**Computed edits to a minibinder against a DUF427 domain-containing protein**

The target was a DUF427 domain-containing protein from Myxococcia.

Target sequence: MAWEAFPEHRIEIDAQPIGLRVLHDGRILAETTRGLLLREGHYPPVVYIPREDVRMTRLARSDHSTHCPFKGDASYYDVRDDPEATRIAWSYETPFDQMSAIRNHLAFYTDRLTTEALRVESAGAGRGAESQRG

Starting binder sequence: GFSGSIDGIYVEVDYLGDGRYRVNVLFRNKKKELIQINLKVLLKDDILTINMYAFPKKSSAPSDAEPVVPKETKTIKLSELKDYVEEIIEKTQ

Here is the predicted structure of the unmutated complex.
């Protein structure tokens, strides 16, 4: 396994959840305050969004797949009924045990979409979303 | 699937059916960066048709998502596979 071959390779998830909204053509594809900020080596971080916070009815499962030797097989999703917005998200639906935290999560290619940061609320505090155009 | 390491080079091979294989090669270059090479291979009559997708890996996001055109397509004899892999590794040092 790649984990045994490269034990110094670090994939870590921040303890603090991240708030994020993902949009395409002004329509929400995902909105979460429980995003997982994944850090891997020196790569830019990636947000994994719980599947229940994704508007799955606005997405269509692709037959495309790839493999990561550290995470497992990635499934891909298109924006439903938009032939120019294909493979804009991925999910490790059966990740290796070391990556079980991202099971049932989707990540998005944010350079092809619009994102807005959301404020993560403290328990019981209740704060409004912070909006930005990205 | 099959996997193994020799001299710091890790290789994974998965059979995809119809003579098609996925080959992942991982190693650290001279700068200690982790390099991942993704190959999609068709084997027919001792001839390999090899599509090599984006490397070195520069993001945690999958780097070989379609409709990415392969960086290189090459046809070699099966007996030449070792030399081909060594050439790719050398190019990414």
């Amino acid at each position: 396994m790649a984990w045994e071959a490269f034990p110094e390779h670090r994939i870590e998830i921040d303890a603090q959840p991240i708030g994020l909204r993902v949009l395409h053509d002004g329509r929400i594809l995902a909105e979460t305050t429980r995003g997982l900020l994944l850090r891997e080596g020196h790569y830019p971080p990636v947000v994994y969004i719980p599947r229940e916070d994704v508007r799955m009815t606005r997405l269509a499962r692709s037959d495309h797949s790839t493999h990561c030797p550290f995470k497992g097989d990635a499934s891909y999703y298109d924006v439903r009924d938009d032939p120019e917005a294909t493979r804009i998200a991925w999910s490790y639906e059966t990740p290796f045990d070391q990556m079980s935290a991202i099971r049932n999560h989707l990540a998005f290619y944010t350079d092809r979409l619009t994102t807005e940061a959301l404020r993560v609320e403290s328990a019981g505090a209740g704060r409004g979303a912070e909006s930005q155009r990205g | 699937g099959f996997s193994g390491s020799i001299d710091g080079i890790y290789v994974e091979v998965d059979y995809l059916g119809d003579g098609r294989y996925r080959v992942n090669v991982l190693f650290r270059n001279k700068k200690k960066e982790l390099i991942q090479i993704n190959l999609k291979v068709l084997l027919k009559d001792d001839i390999l048709t090899i599509n090599m997708y984006a490397f070195p890996k520069k993001s945690s996001a999958p780097s070989d998502a379609e409709p990415v055109v392969p960086k290189e397509t090459k046809t070699i004899k099966l007996s030449e596979l070792k030399d081909y892999v060594e050439e790719i590794i050398e190019k990414t040092q």

Structures and changes in binding alike were computed here, not measured.

1. The first mutant carried one edit, Glu66His, in a binder loop. Computed binding showed no clear change, so the starting sequence remained the working design. Glu66 had made a backbone hydrogen bond to the target's Arg87. His66 made its backbone bond to the target's His64 instead and rested against Thr66 of the target. One modest loop contact had probably been exchanged for another. The edit also left the binder's Lys57 near the target's Lys71, a pairing of like charges.

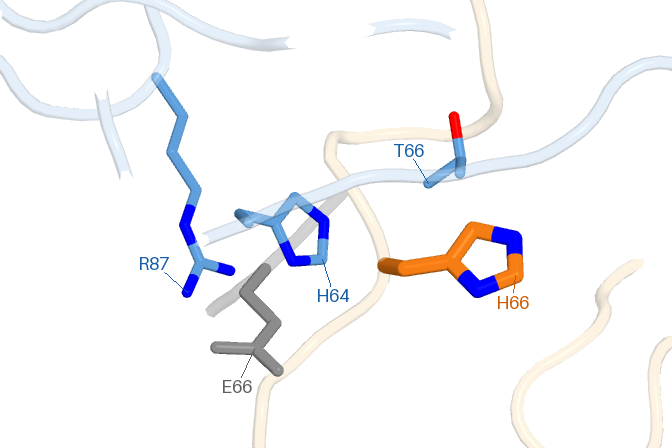
Glu66His in the binder, with the old side chain in gray, the new one in orange and the target's His64, Thr66 and Arg87 in blue. These views use one predicted model apiece and draw its polar contacts as dashes; some don't hold up in repeat predictions, and the text doesn't count them.

2. Three edits were combined next: Gly8Met and Lys58Thr in loops, and Arg22Gln on strand 3. The mutant was predicted to bind far more weakly and was dropped. In the working design, Arg22 packed against the target's His67 and formed a salt bridge with Asp73, while Gly8 and Lys58 only grazed the target. The model did not settle on a reliable placement for the mutant, so its new contacts could not be read, and the loss could not be assigned to any one edit.

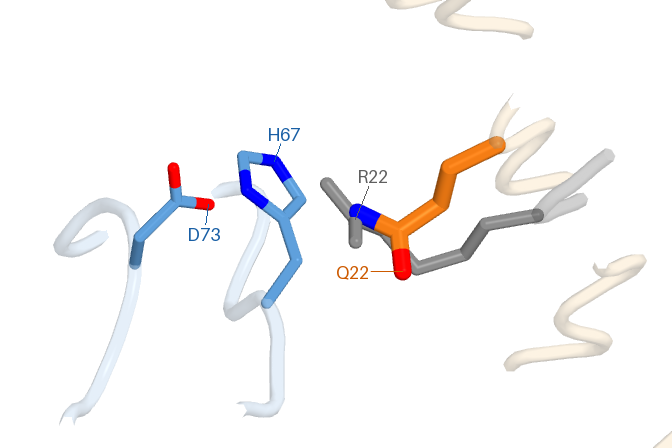
Arg22Gln in the binder, shown with the target's His67 and Asp73.

3. Leu26Phe on strand 3 was joined by Ser59Arg and Ser60His in a loop. Computed binding went down by a large margin, and the working design stood. Leu26 had packed on the target's Phe6, Pro69 and Phe70. Ser60 had made a hydrogen bond to Glu40 and lay against Tyr43, which Ser59 only brushed. All three new side chains were bulkier, and crowding was a possible cause. With no dependable pose, however, neither that idea nor the share of each edit could be checked.

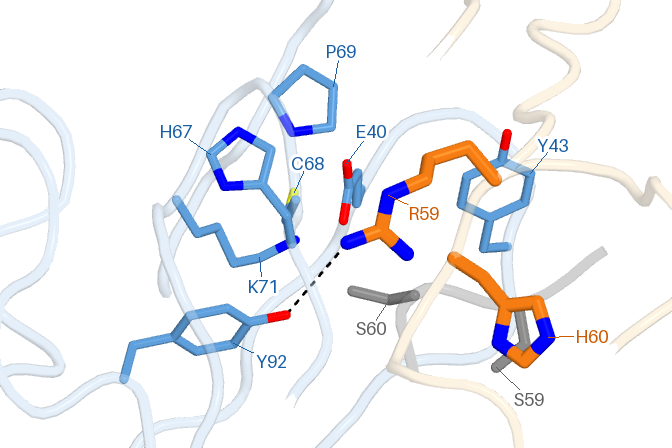
Ser60His and Ser59Arg in the binder, shown with target residues including Glu40, Tyr43 and His67.

4. This mutant combined Arg22Gln and Asn24Leu on strand 3 with Glu66Val in the loop. It was predicted to bind about as well as the working design, which was kept. Gln22 lost the contacts of Arg22 with the target's His67 and Asp73, and Val66 lost the backbone bond to Arg87. Leu24 still packed on Pro69, as Asn24 had. The lost contacts therefore seemed to contribute little, although offsetting effects among the three edits could not be excluded.

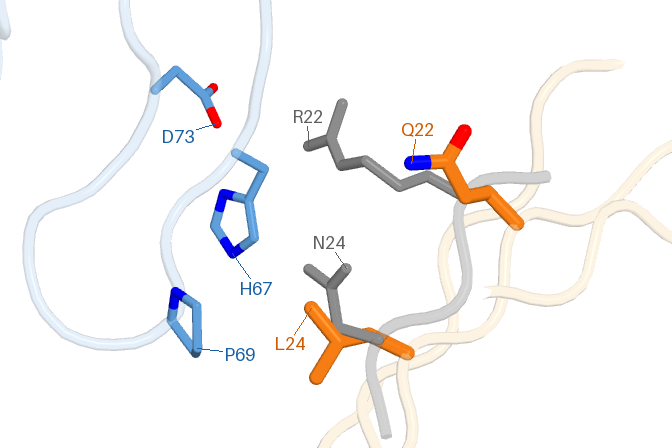
Asn24Leu and Arg22Gln in the binder, shown with the target's His67, Pro69 and Asp73.

5. Tyr10Gly on strand 2, Leu34Gln on strand 4 and Glu66Tyr in the loop were made together. The mutant was predicted to bind far more weakly, and none of the edits was carried forward. Tyr10 had covered the target's Met1, Ala2, Ala5 and Phe6, with a hydrogen bond to the backbone of Ala2. Leu34 had packed on Phe6, His9 and Phe70. Glycine removed a large aromatic side chain and glutamine put a polar one in a greasy setting, so a loss of hydrophobic contact was likely. The pose was too uncertain to show it or to separate the edits.

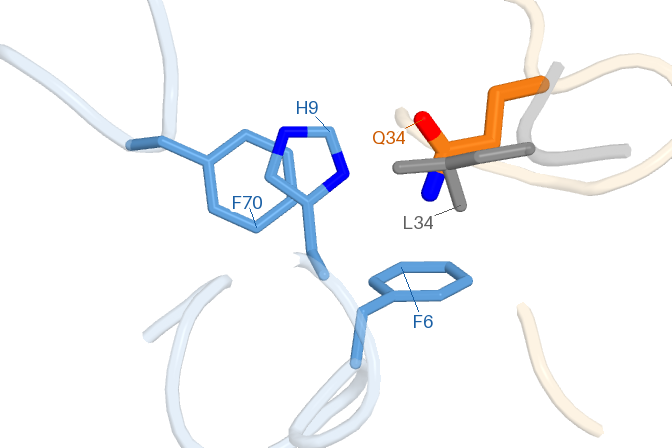
Leu34Gln in the binder, shown with the target's Phe6, His9 and Phe70.

6. Arg22Asp and Arg28Val on strand 3 were combined with Ala65Glu in a loop. Computed binding stayed about level, and the working design was unchanged. Asp22 merely skimmed the target's His67 and no longer paired with Asp73. Val28 gave up a salt bridge with Glu8 and packed on Phe6. Glu65 lost the contact that Ala65 had made with Tyr76. The interface apparently tolerated these losses as a set, which suggested that the two arginine salt bridges were not essential to the prediction.

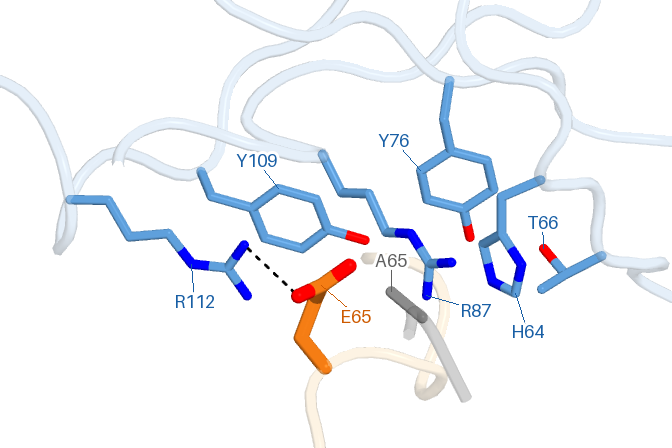
Ala65Glu in the binder, shown with target residues including Thr66, Tyr76 and Arg87.

7. The edits here were Glu12Ser on strand 2, with Lys58Gly and Ala65Leu in loops. The mutant was predicted to bind more weakly, and the working design remained in place. Glu12 had made a hydrogen bond to the target's His67 and packed on Pro69. Ala65 had sat against Tyr76, and Lys58 had only light contact with Tyr43 and Pro44. Serine is shorter and uncharged, so it may have reached His67 less well. The mutant's pose was not reliable enough to confirm this, and the other two edits could also have contributed.

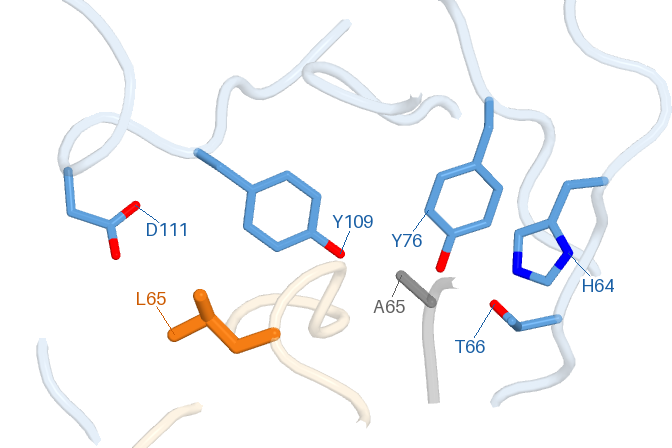
Ala65Leu in the binder, with the mutant laid onto the earlier design's pose, shown with target residues including Thr66, Tyr76 and Tyr109.

8. Arg22Gln was then tested alone on strand 3. Computed binding showed no clear change, and arginine was retained in the working design. The salt bridge to the target's Asp73 was gone, but Gln22 still packed on His67, and the neighboring Asn24 came to rest against His67 as well. The charge at position 22 therefore appeared dispensable in this background, with the packing on His67 perhaps making up for part of what was lost.

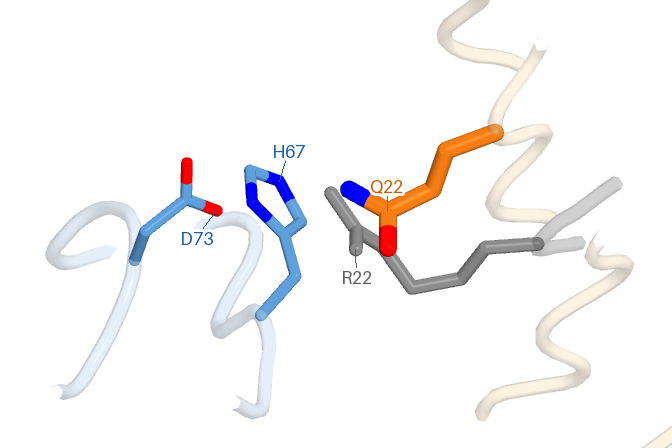
Arg22Gln in the binder, shown with the target's His67 and Asp73.

9. Glu12Met was another single edit, on strand 2. Computed binding went down by a large margin, and Glu12 was kept. The glutamate had made a hydrogen bond to the target's His67 and packed on Pro69. Methionine is similar in length but has neither charge nor comparable hydrogen-bonding ability, so losing the polar partner of His67 was a likely reason. The drop belonged to this edit alone, although the mutant had no trustworthy pose in which to inspect the new contacts.

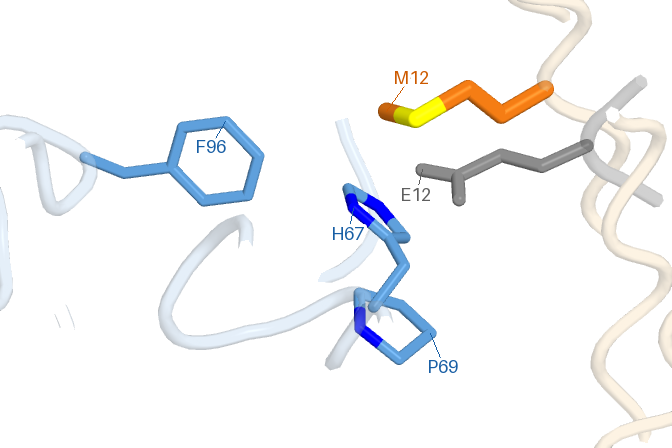
Glu12Met in the binder, shown with the target's His67, Pro69 and Phe96.

10. Asp64His altered a loop residue that packed on the target's Thr66. The mutant was predicted to bind about as tightly as the working design, which was not replaced. The binder's new His64 lightly touched the target's own His64 along with Tyr76, Arg87 and Tyr109, but settled firmly on none of them. Several faint contacts had replaced one modest contact, in keeping with the flat result.

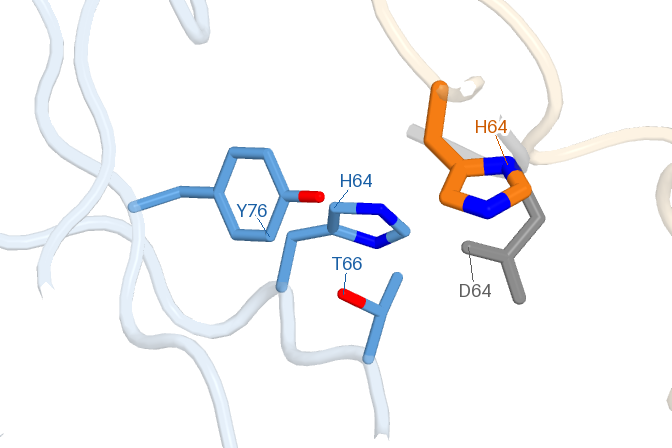
Asp64His in the binder, shown with the target's His64, Thr66 and Tyr76.

11. Asn24Tyr placed an aromatic ring on strand 3. No clear change in computed binding followed, and asparagine stayed. Asn24 had packed on the target's Pro69, whereas Tyr24 packed on His67. At the same time, the binder's Arg22 lost its own packing on His67. The larger side chain seemed to have taken over a neighbor's contact rather than added to the total.

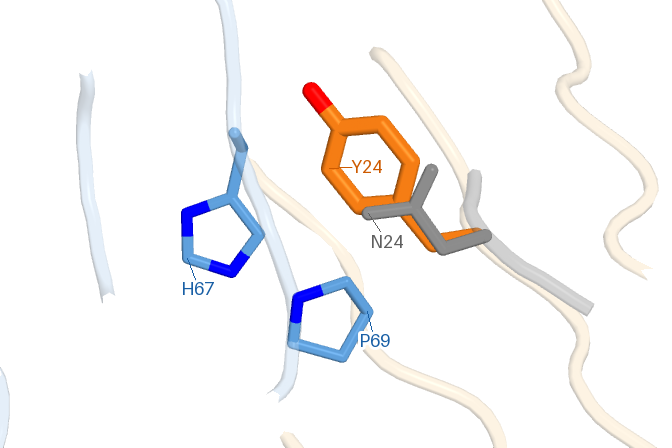
Asn24Tyr in the binder, shown with the target's His67 and Pro69.

12. Arg28Asp reversed the charge of a strand 3 residue that had packed on the target's Glu8 and formed a salt bridge with it. Computed binding nevertheless held about level, and the working design kept Arg28. Asp28 could not form that salt bridge and had only slight contact with Phe6. The Arg28 salt bridge therefore probably added little to the predicted strength, in agreement with the earlier valine mutant.

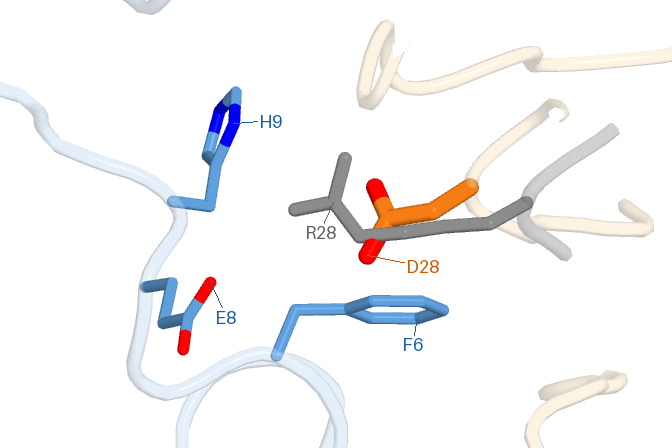
Arg28Asp in the binder, shown with the target's Phe6, Glu8 and His9.

13. Glu12Asp on strand 2, Phe27Asn on strand 3 and Ala61Val in a loop were made together. The mutant was predicted to bind far more weakly, and the working design was left as it was. Glu12 had bonded to the target's His67, Ala61 had packed on Trp90 and Tyr109, and Phe27 had barely met Phe6. Aspartate kept the negative charge on a shorter side chain, which may have reached His67 less well. Without a dependable pose, that remained a guess, and the three effects could not be separated.

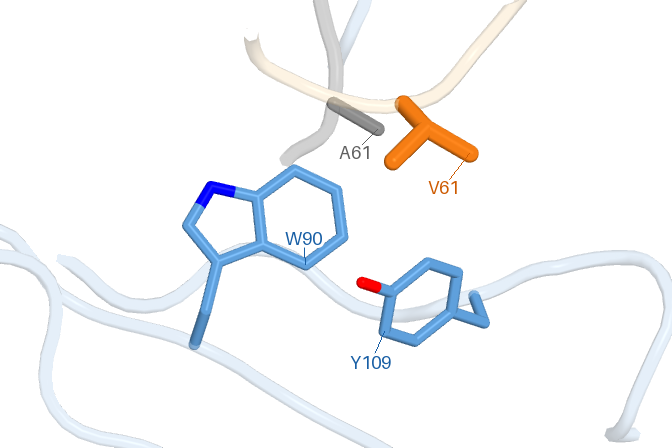
Ala61Val in the binder, shown with the target's Trp90 and Tyr109.

14. Lys57Arg was a single edit in a binder loop. The mutant was predicted to bind more tightly and became the working design, so later mutants carried Arg57. Lys57 had packed on the target's Tyr43 and made a backbone hydrogen bond to it. Arg57 kept the backbone bond and added a salt bridge with Glu40, a plausible source of the gain. Arg22 also gained a hydrogen bond to His67. One drawback was that Arg57 lay near the target's Lys71, which has the same charge.

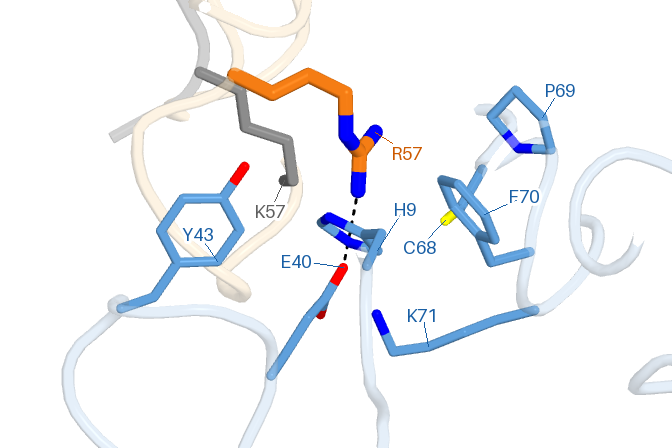
Lys57Arg in the binder, shown with target residues including Glu40, Tyr43 and Lys71.

15. Phe27Thr on strand 3 was combined with Arg57His and Glu66Asp in loops. Computed binding went down, and Arg57 was retained. His57 kept the backbone bond to the target's Tyr43, made a further hydrogen bond to that residue and packed on it, but lost the salt bridge with Glu40. Asp66 gained a salt bridge with Arg87, Thr27 touched Phe6 as lightly as phenylalanine had, and Arg22 lost its bond to His67. The missing Glu40 pair may have mattered, but the edits were not tested separately.

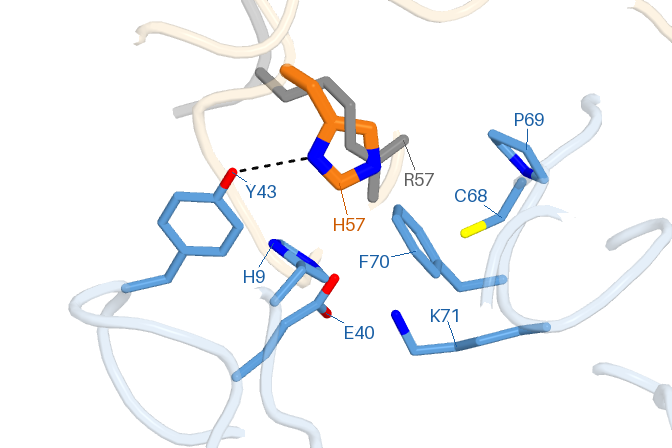
Arg57His in the binder, shown with target residues including Glu40, Tyr43 and Lys71.

16. Ser5Asn on strand 1, Glu12Leu on strand 2 and Leu34Gln on strand 4 formed the next set. The mutant was predicted to bind far more weakly and was set aside. Leu12 still packed on the target's His67 but lost the hydrogen bond. Gln34 bonded to His9 and kept Phe70, yet no longer packed on Phe6. Tyr10 also lost Ala5 and Phe6, and Arg22 lost its bond to His67. Arg57 gained packing on Phe70, evidently not enough to compensate. Asn5 only grazed Ala5, as serine had. Swapping polar and greasy side chains probably suited neither site, though the share of each edit was unknown.

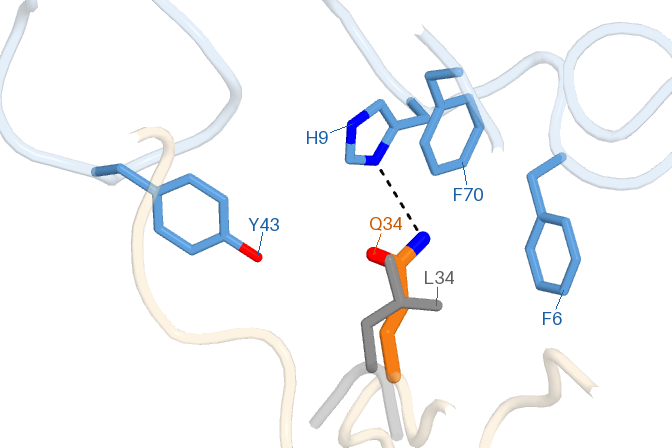
Leu34Gln in the binder, shown with the target's Phe6, His9, Tyr43 and Phe70.

17. This mutant combined Tyr10Met on strand 2, Gln36Phe on strand 4 and Ala61Arg in a loop. It was predicted to bind more weakly than the working design, which stood. Met10 kept the target's Met1 and Ala2 but lost Ala5 and Phe6. Phe36 still packed on Pro69 but lost the side-chain hydrogen bond to the backbone of His67. Arg61 held on to Trp90 and Tyr109 and gained a salt bridge with Asp111, while sitting near the like-charged Arg112. Arg22 lost its bond to His67. The new salt bridge evidently did not offset the combined losses.

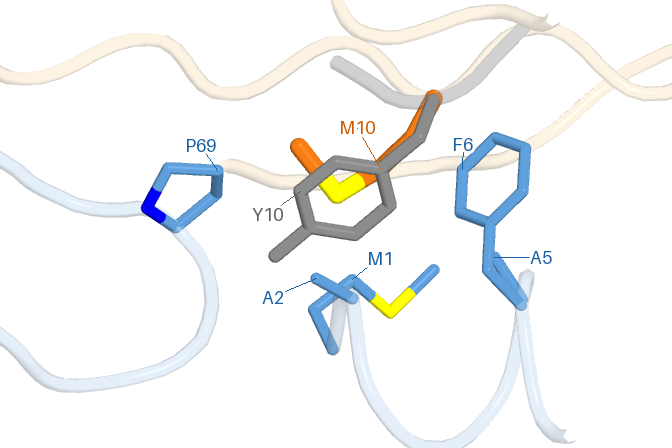
Tyr10Met in the binder, shown with target residues including Met1, Ala2, Ala5 and Phe6.

18. Leu26Ile was a single edit on strand 3. Computed binding went down, and leucine was kept. Ile26 still packed on the target's Phe6 and Pro69 but lost Phe70, and the backbone bond from Arg57 to Tyr43 disappeared as well. Leucine and isoleucine are similarly greasy and equal in size, so the shape of the side chain probably mattered here.

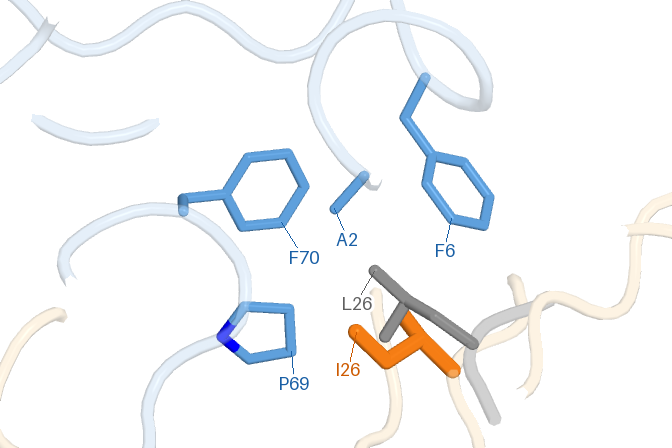
Leu26Ile in the binder, shown with the target's Ala2, Phe6, Pro69 and Phe70.

19. The last mutant joined Asn24Asp on strand 3, Pro56Ile on strand 5 and Lys71Glu in a binder loop. It was predicted to bind far more tightly and became the working design. Asp24 touched the target's His67 as faintly as Asn24 had, and neither position 56 nor the binder's position 71 made a steady contact before or after. Arg57 gained packing on Phe70, but the same gain had accompanied a much weaker mutant earlier. The contacts therefore did not explain the size of the improvement, and no single edit could be credited.

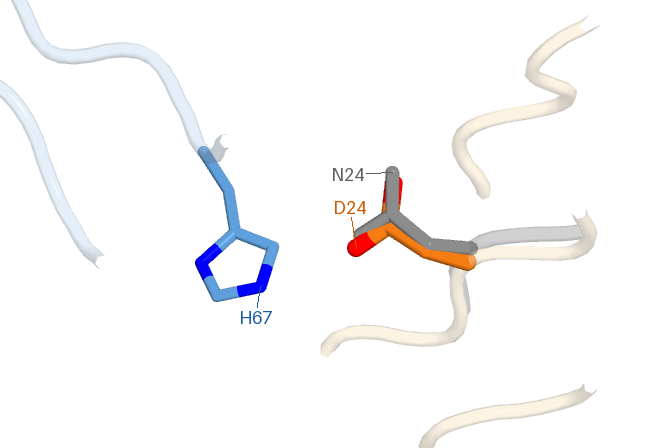
Asn24Asp in the binder, shown with the target's His67.

The design with the strongest predicted binding was this last mutant, which differed from the start by Asn24Asp, Pro56Ile, Lys57Arg and Lys71Glu.

Final binder sequence: GFSGSIDGIYVEVDYLGDGRYRVDVLFRNKKKELIQINLKVLLKDDILTINMYAFIRKSSAPSDAEPVVPEETKTIKLSELKDYVEEIIEKTQ

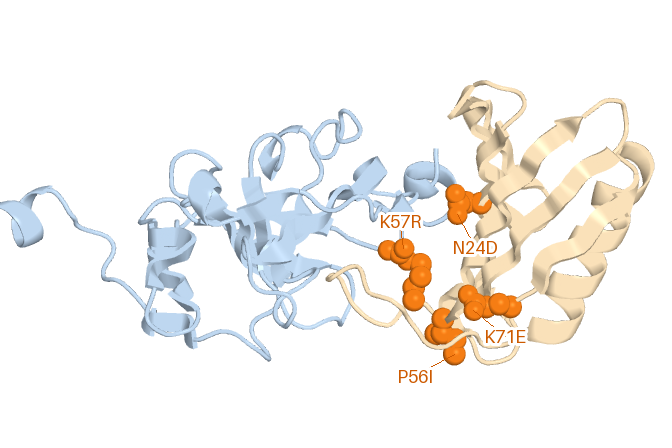
The whole final complex, with the target in pale blue, the binder in pale orange and the side chains that differ from the start as orange spheres.

For this target, the predictions favored a greasy center with selected polar contacts around it. Leu26 packed on Phe6, Pro69 and Phe70, and even isoleucine weakened computed binding. Leu34 and Tyr10 covered the same region of the target. Their replacements appeared only in weaker combinations, so keeping a greasy side chain at 34 and a large aromatic one at 10 was sensible but not proven singly.

Position 12 called for glutamate facing His67. Methionine alone caused a large predicted loss, and serine, aspartate and leucine all occurred in weaker combinations. Position 57 favored arginine, which could pair with Glu40. Small residues at 60 and 61, near Glu40 and Tyr43 and near Trp90 and Tyr109 respectively, were the cautious choice, since bulkier ones were seen only in weaker sets.

Other positions were more forgiving. Changes at 22 and 28 left computed binding about level when tested alone, as did histidine at 64 or 66 and tyrosine at 24, all before Lys57Arg was in place. The aspartate at 24 came with the largest gain, but only alongside Pro56Ile and Lys71Glu, so the three are best kept together until tested apart. The main things to avoid were losing the glutamate at 12, reshaping the leucine at 26, and assuming that a new salt bridge would make up for lost packing.